# Reshaping a nanobody against a nucleoside 2-deoxyribosyltransferase

The target is a nucleoside 2-deoxyribosyltransferase from Candidatus Dojkabacteria, possibly just one domain of it: MKIYFAHSTAFDYQEEYYNPIHSASWSKDFELVFPHEHNAGLYDSQGEMRSFDLVVAEVSYPSTGLGIELGWANSIGIPILCIYKKRH

The starting binder is a 118-residue nanobody, numbered sequentially along its chain: EVQLVESGGGLVQPGGSLRLSCTASGMIPRIAFMGWYRQAPGNQRELAATIFINGSTKYADSVKGRFTISRDKNTVYLQMNSLKPEDTAVYYCHLLLTDEDGLLGLYWGQGTQVTVSS

The two are predicted to dock like this:
Amino acid sequence: MKIYFAHSTAFDYQEEYYNPIHSASWSKDFELVFPHEHNAGLYDSQGEMRSFDLVVAEVSYPSTGLGIELGWANSIGIPILCIYKKRH
Amino acid sequence: EVQLVESGGGLVQPGGSLRLSCTASGMIPRIAFMGWYRQAPGNQRELAATIFINGSTKYADSVKGRFTISRDKNTVYLQMNSLKPEDTAVYYCHLLLTDEDGLLGLYWGQGTQVTVSS
């Protein structure tokens, strides 16, 4: 099972999104795809979208790019889970 | 806490049928997928069937056409038809969800034994 982690760049996604997932005990049970972990360039999520079984989207900080990615996933039938953080 | 209650396992003859069920209870936020892994003696766990939040399904090739996964709210069902001795395993209900704070969690049932033998 291959899971793509979609998000905007408008927050510290390494600390707030990637790191907690990597620390979870279940992170080794699936193939996890983090678009900005390997390099400084853009990940080609449009070209790879059909390969994902699930998109998990952090939607607390919306962006046009995130919206387009979710539109692609939805149009080809990839399931999407939206998550967000509560604020005090 | 999320709790998973499994039922429907047992002993059945080859060619027989069983229906597994699993209900998620407790605080139940948003479920990304529910499904079944199985583990035969001496083997690693393998995915048998998954149903996703959008209703799409995924099956292992070894069960395709014989097993049917379905969901009713927080309950997932696995209808197992034309059972073979190779289907003998412990079947684990599992789900991925986000909690109230937006954290992802994977949960496992205790497992239910399915034995296909003459």

The site is largely hydrophobic. The target offers Leu54, Leu81 and Ile83 from its strands, and Met1, Trp26, Phe30 and Pro79 from its loops. Its polar footholds include Asp53 and the backbone at Gly77 and Cys82. All three CDRs of the nanobody take part.

Each mutant is built on the best design so far, the parent sequence, and compared with it. Every structure and binding effect here is computed rather than measured.

## 1. Ala32 to Val and Ser56 to Ile

Replacing Ala32 with Val and Ser56 with Ile seems to hurt predicted binding badly, and no reliable complex emerges. In the parent, Ala32 of CDR1 lies against the target's Leu81, while Ser56 of CDR2 only grazes its Pro79. A branched side chain may not fit at 32, but either replacement could be responsible.

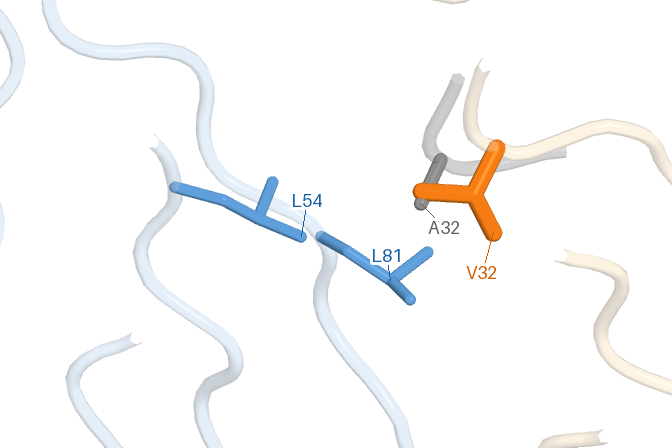
Ala32 to Val beside the target's Leu54 and Leu81, with the old side chain gray, the new one orange and target residues blue. Dashes in these pictures mark polar contacts in a single prediction; the text goes by what most predictions agree on, which may be fewer bonds.

## 2. Asn54 to Lys and Leu106 to Lys

With Lys replacing both Asn54 and Leu106, the modelled complex appears far less stable than the parent's, and its geometry is uncertain. Asn54 normally hydrogen-bonds to the target's Gly77 backbone, and Leu106 of CDR3 covers its Trp26 and Phe30. Lys plausibly suits neither job, being long for the first and charged for the second.

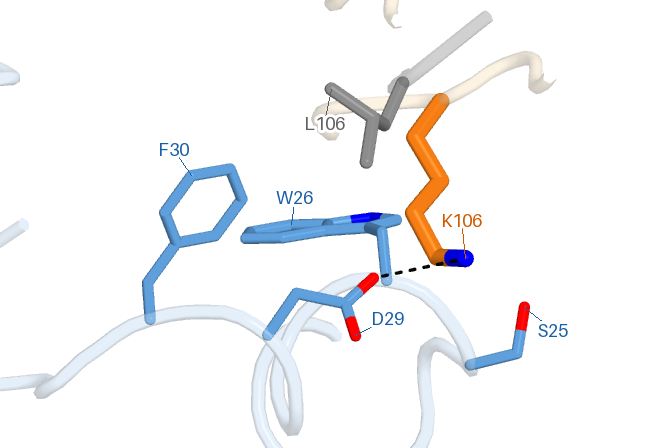
Leu106 to Lys near the target's Trp26, Asp29 and Phe30.

## 3. Gly105 to Leu

The binder with Gly105 changed to Leu is predicted to bind more avidly than the parent. Both residues merely brush the target's Trp26, so direct contact does not explain the gain. Losing a flexible Gly may steady CDR3 and help seat the neighbouring Leu104. This mutant becomes the parent sequence.

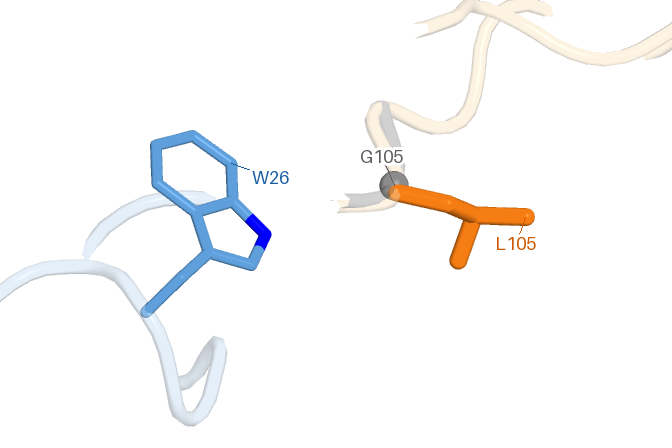
Gly105 to Leu beside the target's Trp26.

## 4. Leu96 to Val and Leu104 to Asn

Leu96 to Val together with Leu104 to Asn shifts predicted binding very unfavorably, leaving no trustworthy pose. In the parent, both leucines touch the target's Trp26. Leu104 also reaches its Ile21 and Val56 and makes a backbone hydrogen bond to Trp26. Shortening one leucine and making the other polar probably weakens this hydrophobic cluster.

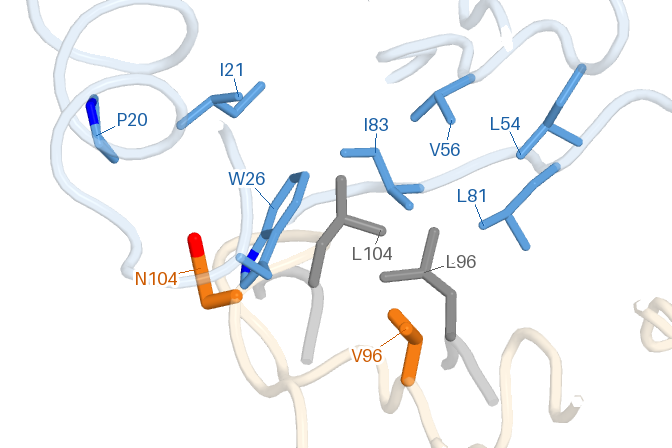
Leu96 to Val and Leu104 to Asn among target residues including Ile21, Trp26 and Val56.

## 5. Lys58 to Tyr and Leu106 to Asn

Given Lys58 to Tyr and Leu106 to Asn, the binder is expected to bind much less readily, and the model cannot place it reliably. Tyr cannot reproduce the salt bridge from Lys58 to the target's Asp53, and Asn is a poor cover for its Trp26 and Phe30. Either loss could account for the result. The parent stays.

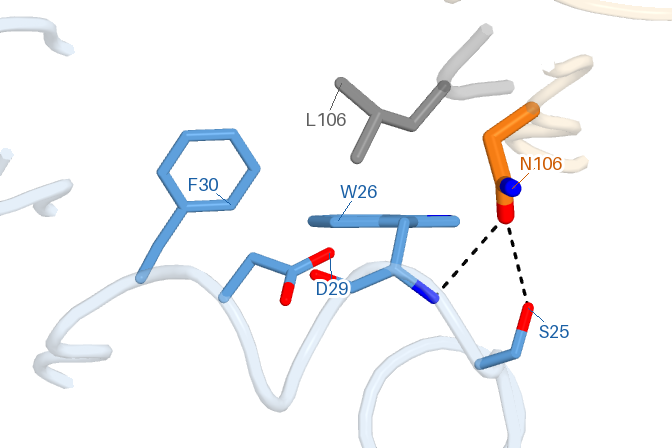
Leu106 to Asn near the target's Trp26, Asp29 and Phe30.

## 6. Asn54 to Tyr

The Asn54 to Tyr replacement seems to hurt predicted binding. The hydrogen bond to the target's Gly77 backbone and the contact with its Pro79 give way to a glancing touch on its Ile80. Further off, the binder's Leu104 loses the target's Val56, while Leu106 gains its Asp29. A small amide apparently suits this loop better than a ring.

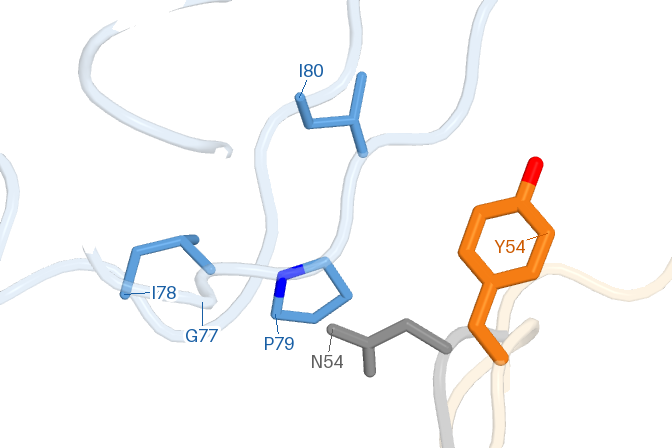
Asn54 to Tyr beside the target's Gly77, Pro79 and Ile80.

## 7. Phe33 to Arg

Carrying Phe33 to Arg, the predicted complex appears much less stable than the parent's, with no dependable arrangement. Phe33 of CDR1 sits among the target's Met1, Phe30 and Leu54. Burying a charge in such nonpolar company is costly, which likely explains why this replacement alone does so much damage.

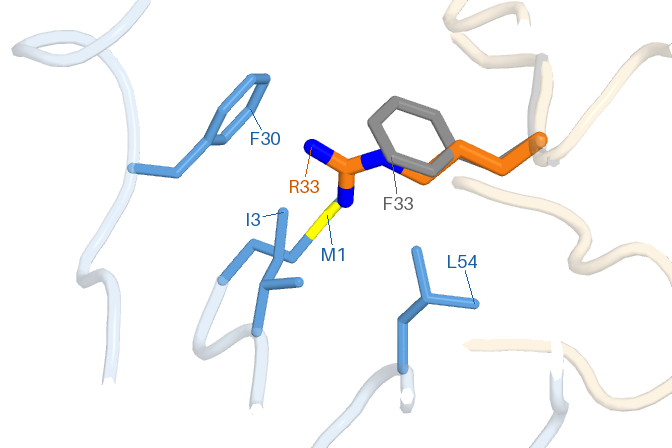
Phe33 to Arg, laid onto the earlier design's pose, near the target's Met1, Phe30 and Leu54.

## 8. Arg30 to Ser and Ala32 to Pro

With Arg30 changed to Ser and Ala32 to Pro, the binder is expected to bind far less avidly, and its placement is unresolved. Both original residues lean on the target's Leu81, and Arg30 hydrogen-bonds to its Cys82 backbone. Ser lacks that reach and Pro may distort CDR1, though their effects cannot be separated.

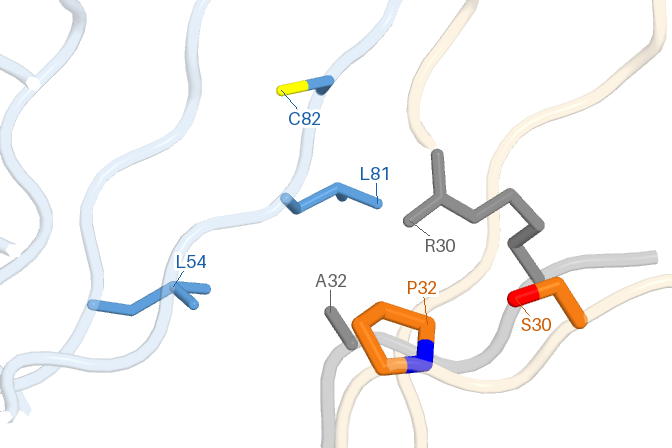
Arg30 to Ser and Ala32 to Pro beside the target's Leu54, Leu81 and Cys82.

## 9. Phe33 to Trp and Leu106 to Gly

Placed in the parent sequence, Phe33 to Trp and Leu106 to Gly shift predicted binding unfavorably. Trp33 keeps the target's Met1 and Phe30 but misses its Leu54, and Gly106 scarcely reaches its Trp26. The binder's His94 and Trp108 pick up contacts around the target's Asp29, while Thr50 leaves the target's Met1 and Asn54 loses its hydrogen bond. The nanobody seems to settle into a poorer fit.

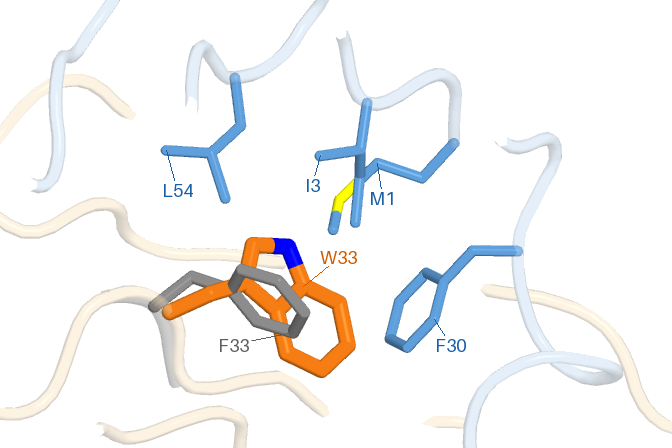
Phe33 to Trp near the target's Met1, Phe30 and Leu54.

## 10. His94 to Glu and Glu100 to Asp

After His94 to Glu and Glu100 to Asp, the binder is predicted to bind about as before. Position 94 is peripheral, trading a faint touch on the target's Met1 for one on its Phe30. Asp100 preserves the salt bridge that Glu100 makes with the target's Lys86, so either acid seems to serve. Neither replacement is kept.

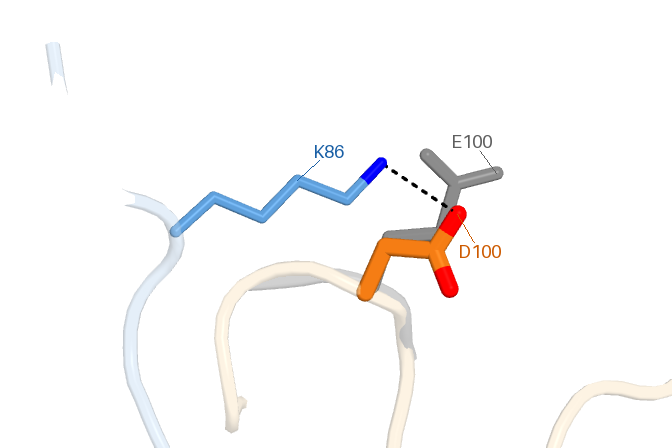
Glu100 to Asp beside the target's Lys86.

## 11. Phe33 to Leu and Leu104 to Tyr

Changing Phe33 to Leu and Leu104 to Tyr seems to hurt severely, with no credible complex predicted. Leu may underfill the space by the target's Met1, Phe30 and Leu54. Tyr, meanwhile, brings bulk and a hydroxyl to the pocket formed by its Ile21, Trp26 and Val56. Either could be the culprit.

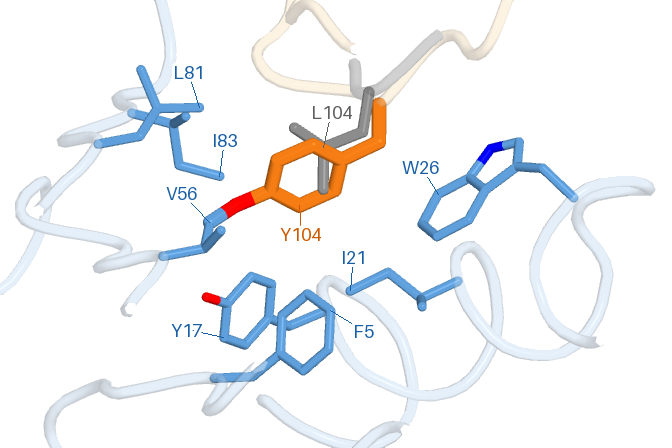
Leu104 to Tyr among target residues including Ile21, Trp26 and Val56.

## 12. Leu104 to Phe

With Leu104 to Phe alone, the modelled complex appears far less stable than the parent's. The ring retains the target's Trp26 and Val56 and reaches its Leu81 and Ile83, but gives up its Ile21 and the backbone hydrogen bond. The binder's Ala32 and Thr98 lose their contacts with that same Leu81 and Ile83, respectively, and Asn54 loses its hydrogen bond. I read this as an oversized side chain displacing its neighbours.

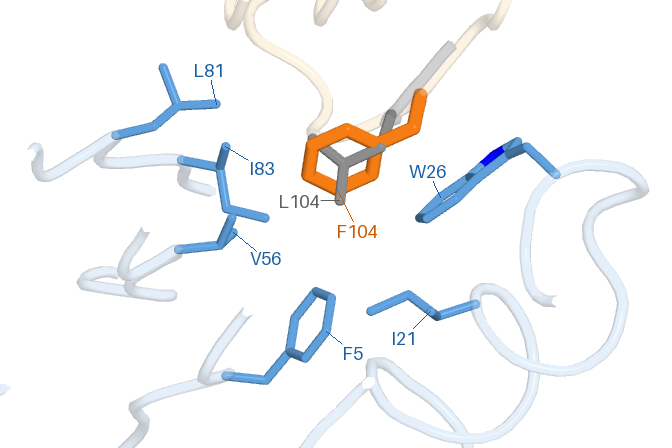
Leu104 to Phe among target residues including Ile21, Trp26, Val56, Leu81 and Ile83.

## 13. Leu105 to Ile

The Leu105 to Ile mutant is expected to bind about as avidly as the parent. Ile, like Leu, only skims the target's Trp26. That fits the idea that having a side chain here matters more than its exact shape. Leu is retained.

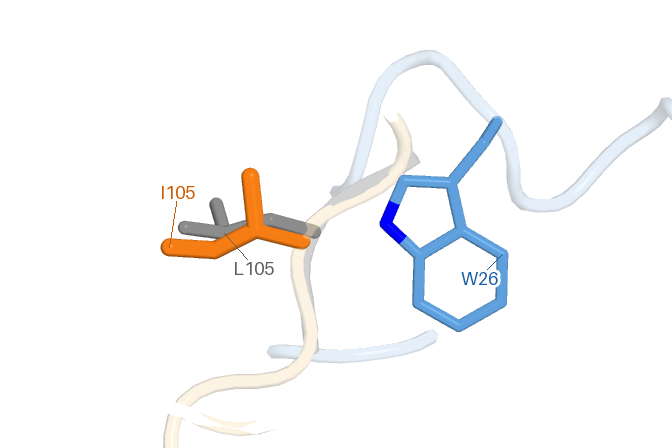
Leu105 to Ile beside the target's Trp26.

## 14. Leu106 to Tyr

Leu106 to Tyr shifts predicted binding favorably. Tyr meets the same target residues, Trp26 and Phe30, and its broad ring may complement them better. Elsewhere, the binder's Ala32 gains the target's Leu54, Leu47 meets its Met1, and Arg45 forms a salt bridge with its Asp29, although Leu104 loses its backbone hydrogen bond. This mutant is the new parent sequence.

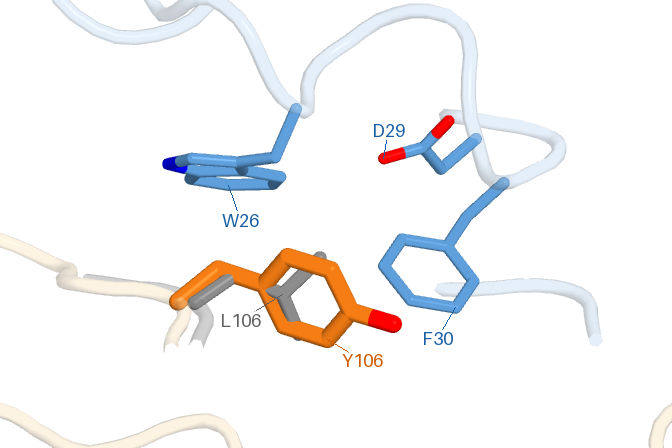
Leu106 to Tyr near the target's Trp26, Asp29 and Phe30.

## 15. Ala32 to Tyr

Given Ala32 to Tyr, the binder is predicted to bind much less readily, and no convincing pose is found. The Ala methyl is tucked against the target's Leu54 and Leu81, probably with no room for a ring. Crowding would also fit the earlier mutants carrying Val or Pro here, though each had another replacement too.

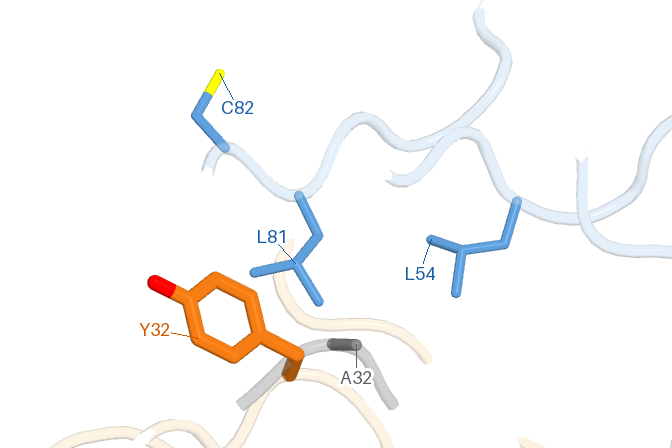
Ala32 to Tyr beside the target's Leu54, Leu81 and Cys82.

## 16. Thr98 to Ile

The Thr98 to Ile replacement seems to weaken predicted binding. Both side chains rest on the target's Leu81 and Ile83, so the local contacts do not explain it. Elsewhere, the binder's Ala32 loses the target's Leu54, Arg45 loses its salt bridge, and Leu104 leaves the target's Ile21 while regaining its backbone hydrogen bond. The extra bulk may nudge the whole interface.

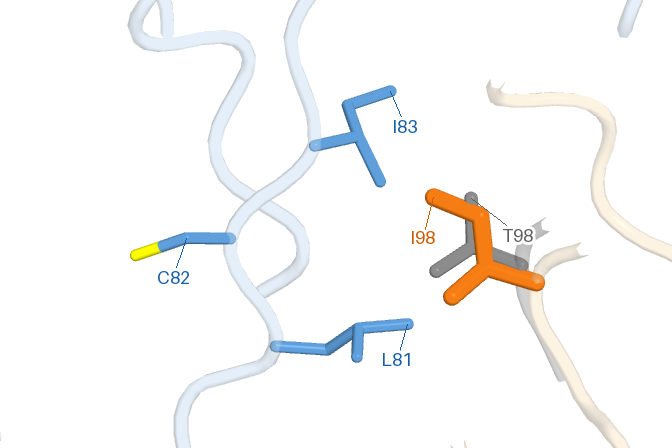
Thr98 to Ile beside the target's Leu81, Cys82 and Ile83.

## 17. Gly102 to Gln and Tyr106 to Leu

Carrying Gly102 to Gln and Tyr106 to Leu, the predicted complex appears less stable than the parent's. Gln102 engages the target's Ile83 and Tyr84, Leu106 touches its Trp26, Asp29 and Phe30, and the binder's Glu100 and Leu104 gain backbone hydrogen bonds. However, the Arg45 salt bridge goes, as do the Ala32 contacts with the target's Leu54 and Leu81. Undoing the Tyr is the likely cost, though the effect of Gln alone is unknown.

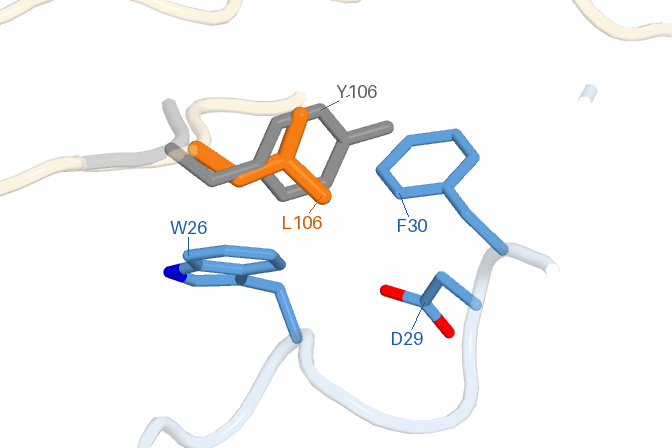
Tyr106 to Leu near the target's Trp26, Asp29 and Phe30.

## 18. Phe52 to Ser

With Phe52 changed to Ser, the binder is expected to bind far less avidly, and it can no longer be positioned with confidence. This CDR2 ring spans the target's Met1, Asp53, Leu54 and Pro79. Ser is small and polar, and presumably leaves that surface uncovered.

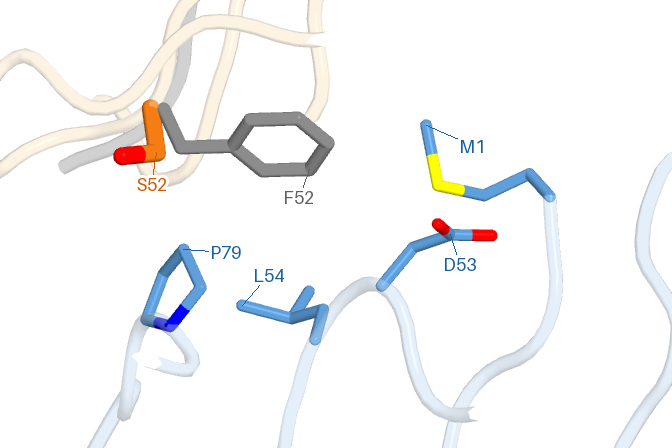
Phe52 to Ser near the target's Met1, Asp53, Leu54 and Pro79.

## 19. Ile53 to Asn and Leu96 to Phe

Together, Ile53 to Asn and Leu96 to Phe shift predicted binding favorably. Where Ile53 hardly met the target, Asn hydrogen-bonds to its Ile80 backbone. Phe96 extends beyond the target's Trp26 to its Phe30 and Leu54. The binder's Leu104 recovers its backbone hydrogen bond and Tyr106 gains the target's Asp29, while Leu47 leaves its Met1 and Phe52 leaves its Leu54. Either replacement could supply the gain, and both are kept.

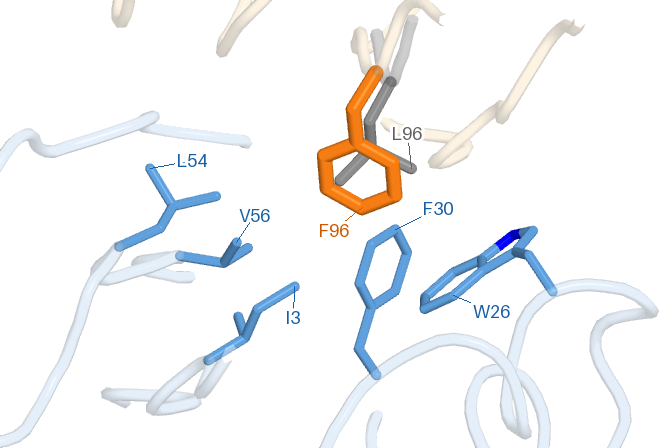
Leu96 to Phe among target residues including Trp26, Phe30 and Leu54.

## What the target wants

The best design combines Ile53 to Asn, Leu96 to Phe, Gly105 to Leu and Leu106 to Tyr. Its interface is modelled with confidence, and it is predicted to bind far better than the starting nanobody.

Final sequence: EVQLVESGGGLVQPGGSLRLSCTASGMIPRIAFMGWYRQAPGNQRELAATIFNNGSTKYADSVKGRFTISRDKNTVYLQMNSLKPEDTAVYYCHLFLTDEDGLLLYYWGQGTQVTVSS

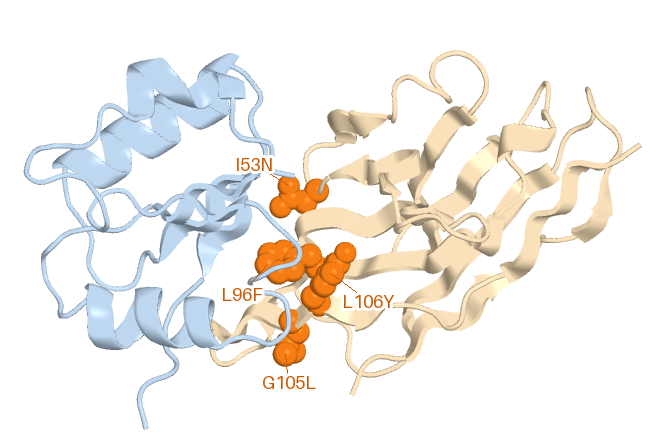
The whole final complex, with the target pale blue, the binder pale orange and the side chains that differ from the start as orange spheres.

The predictions favor an aromatic core. The binder's Phe33 and Phe52 cover the surface around the target's Met1, while Tyr106 and Phe96 meet its Trp26 and Phe30, although Phe96 is only tested alongside Asn53. Size matters next to this core: the models prefer Ala at 32, Thr at 98 and Leu at 104. At 105, Leu or Ile serves better than Gly.

Around the rim, the favored design pairs polar side chains with the target's backbone: Arg30 with Cys82, Asn53 with Ile80, and Asn54 with Gly77. The binder's Lys58 adds a salt bridge to the target's Asp53. Of these, only Asn54 is tested by a lone replacement.

The predictions argue against a charge at 33, a small polar residue at 52, and rings at 32, 54 or 104. Mutants with Lys, Asn or Gly at 106 also fare poorly, though always with another replacement. Above all, added hydrophobic bulk seems to pay only where it leaves the neighbouring side chains seated.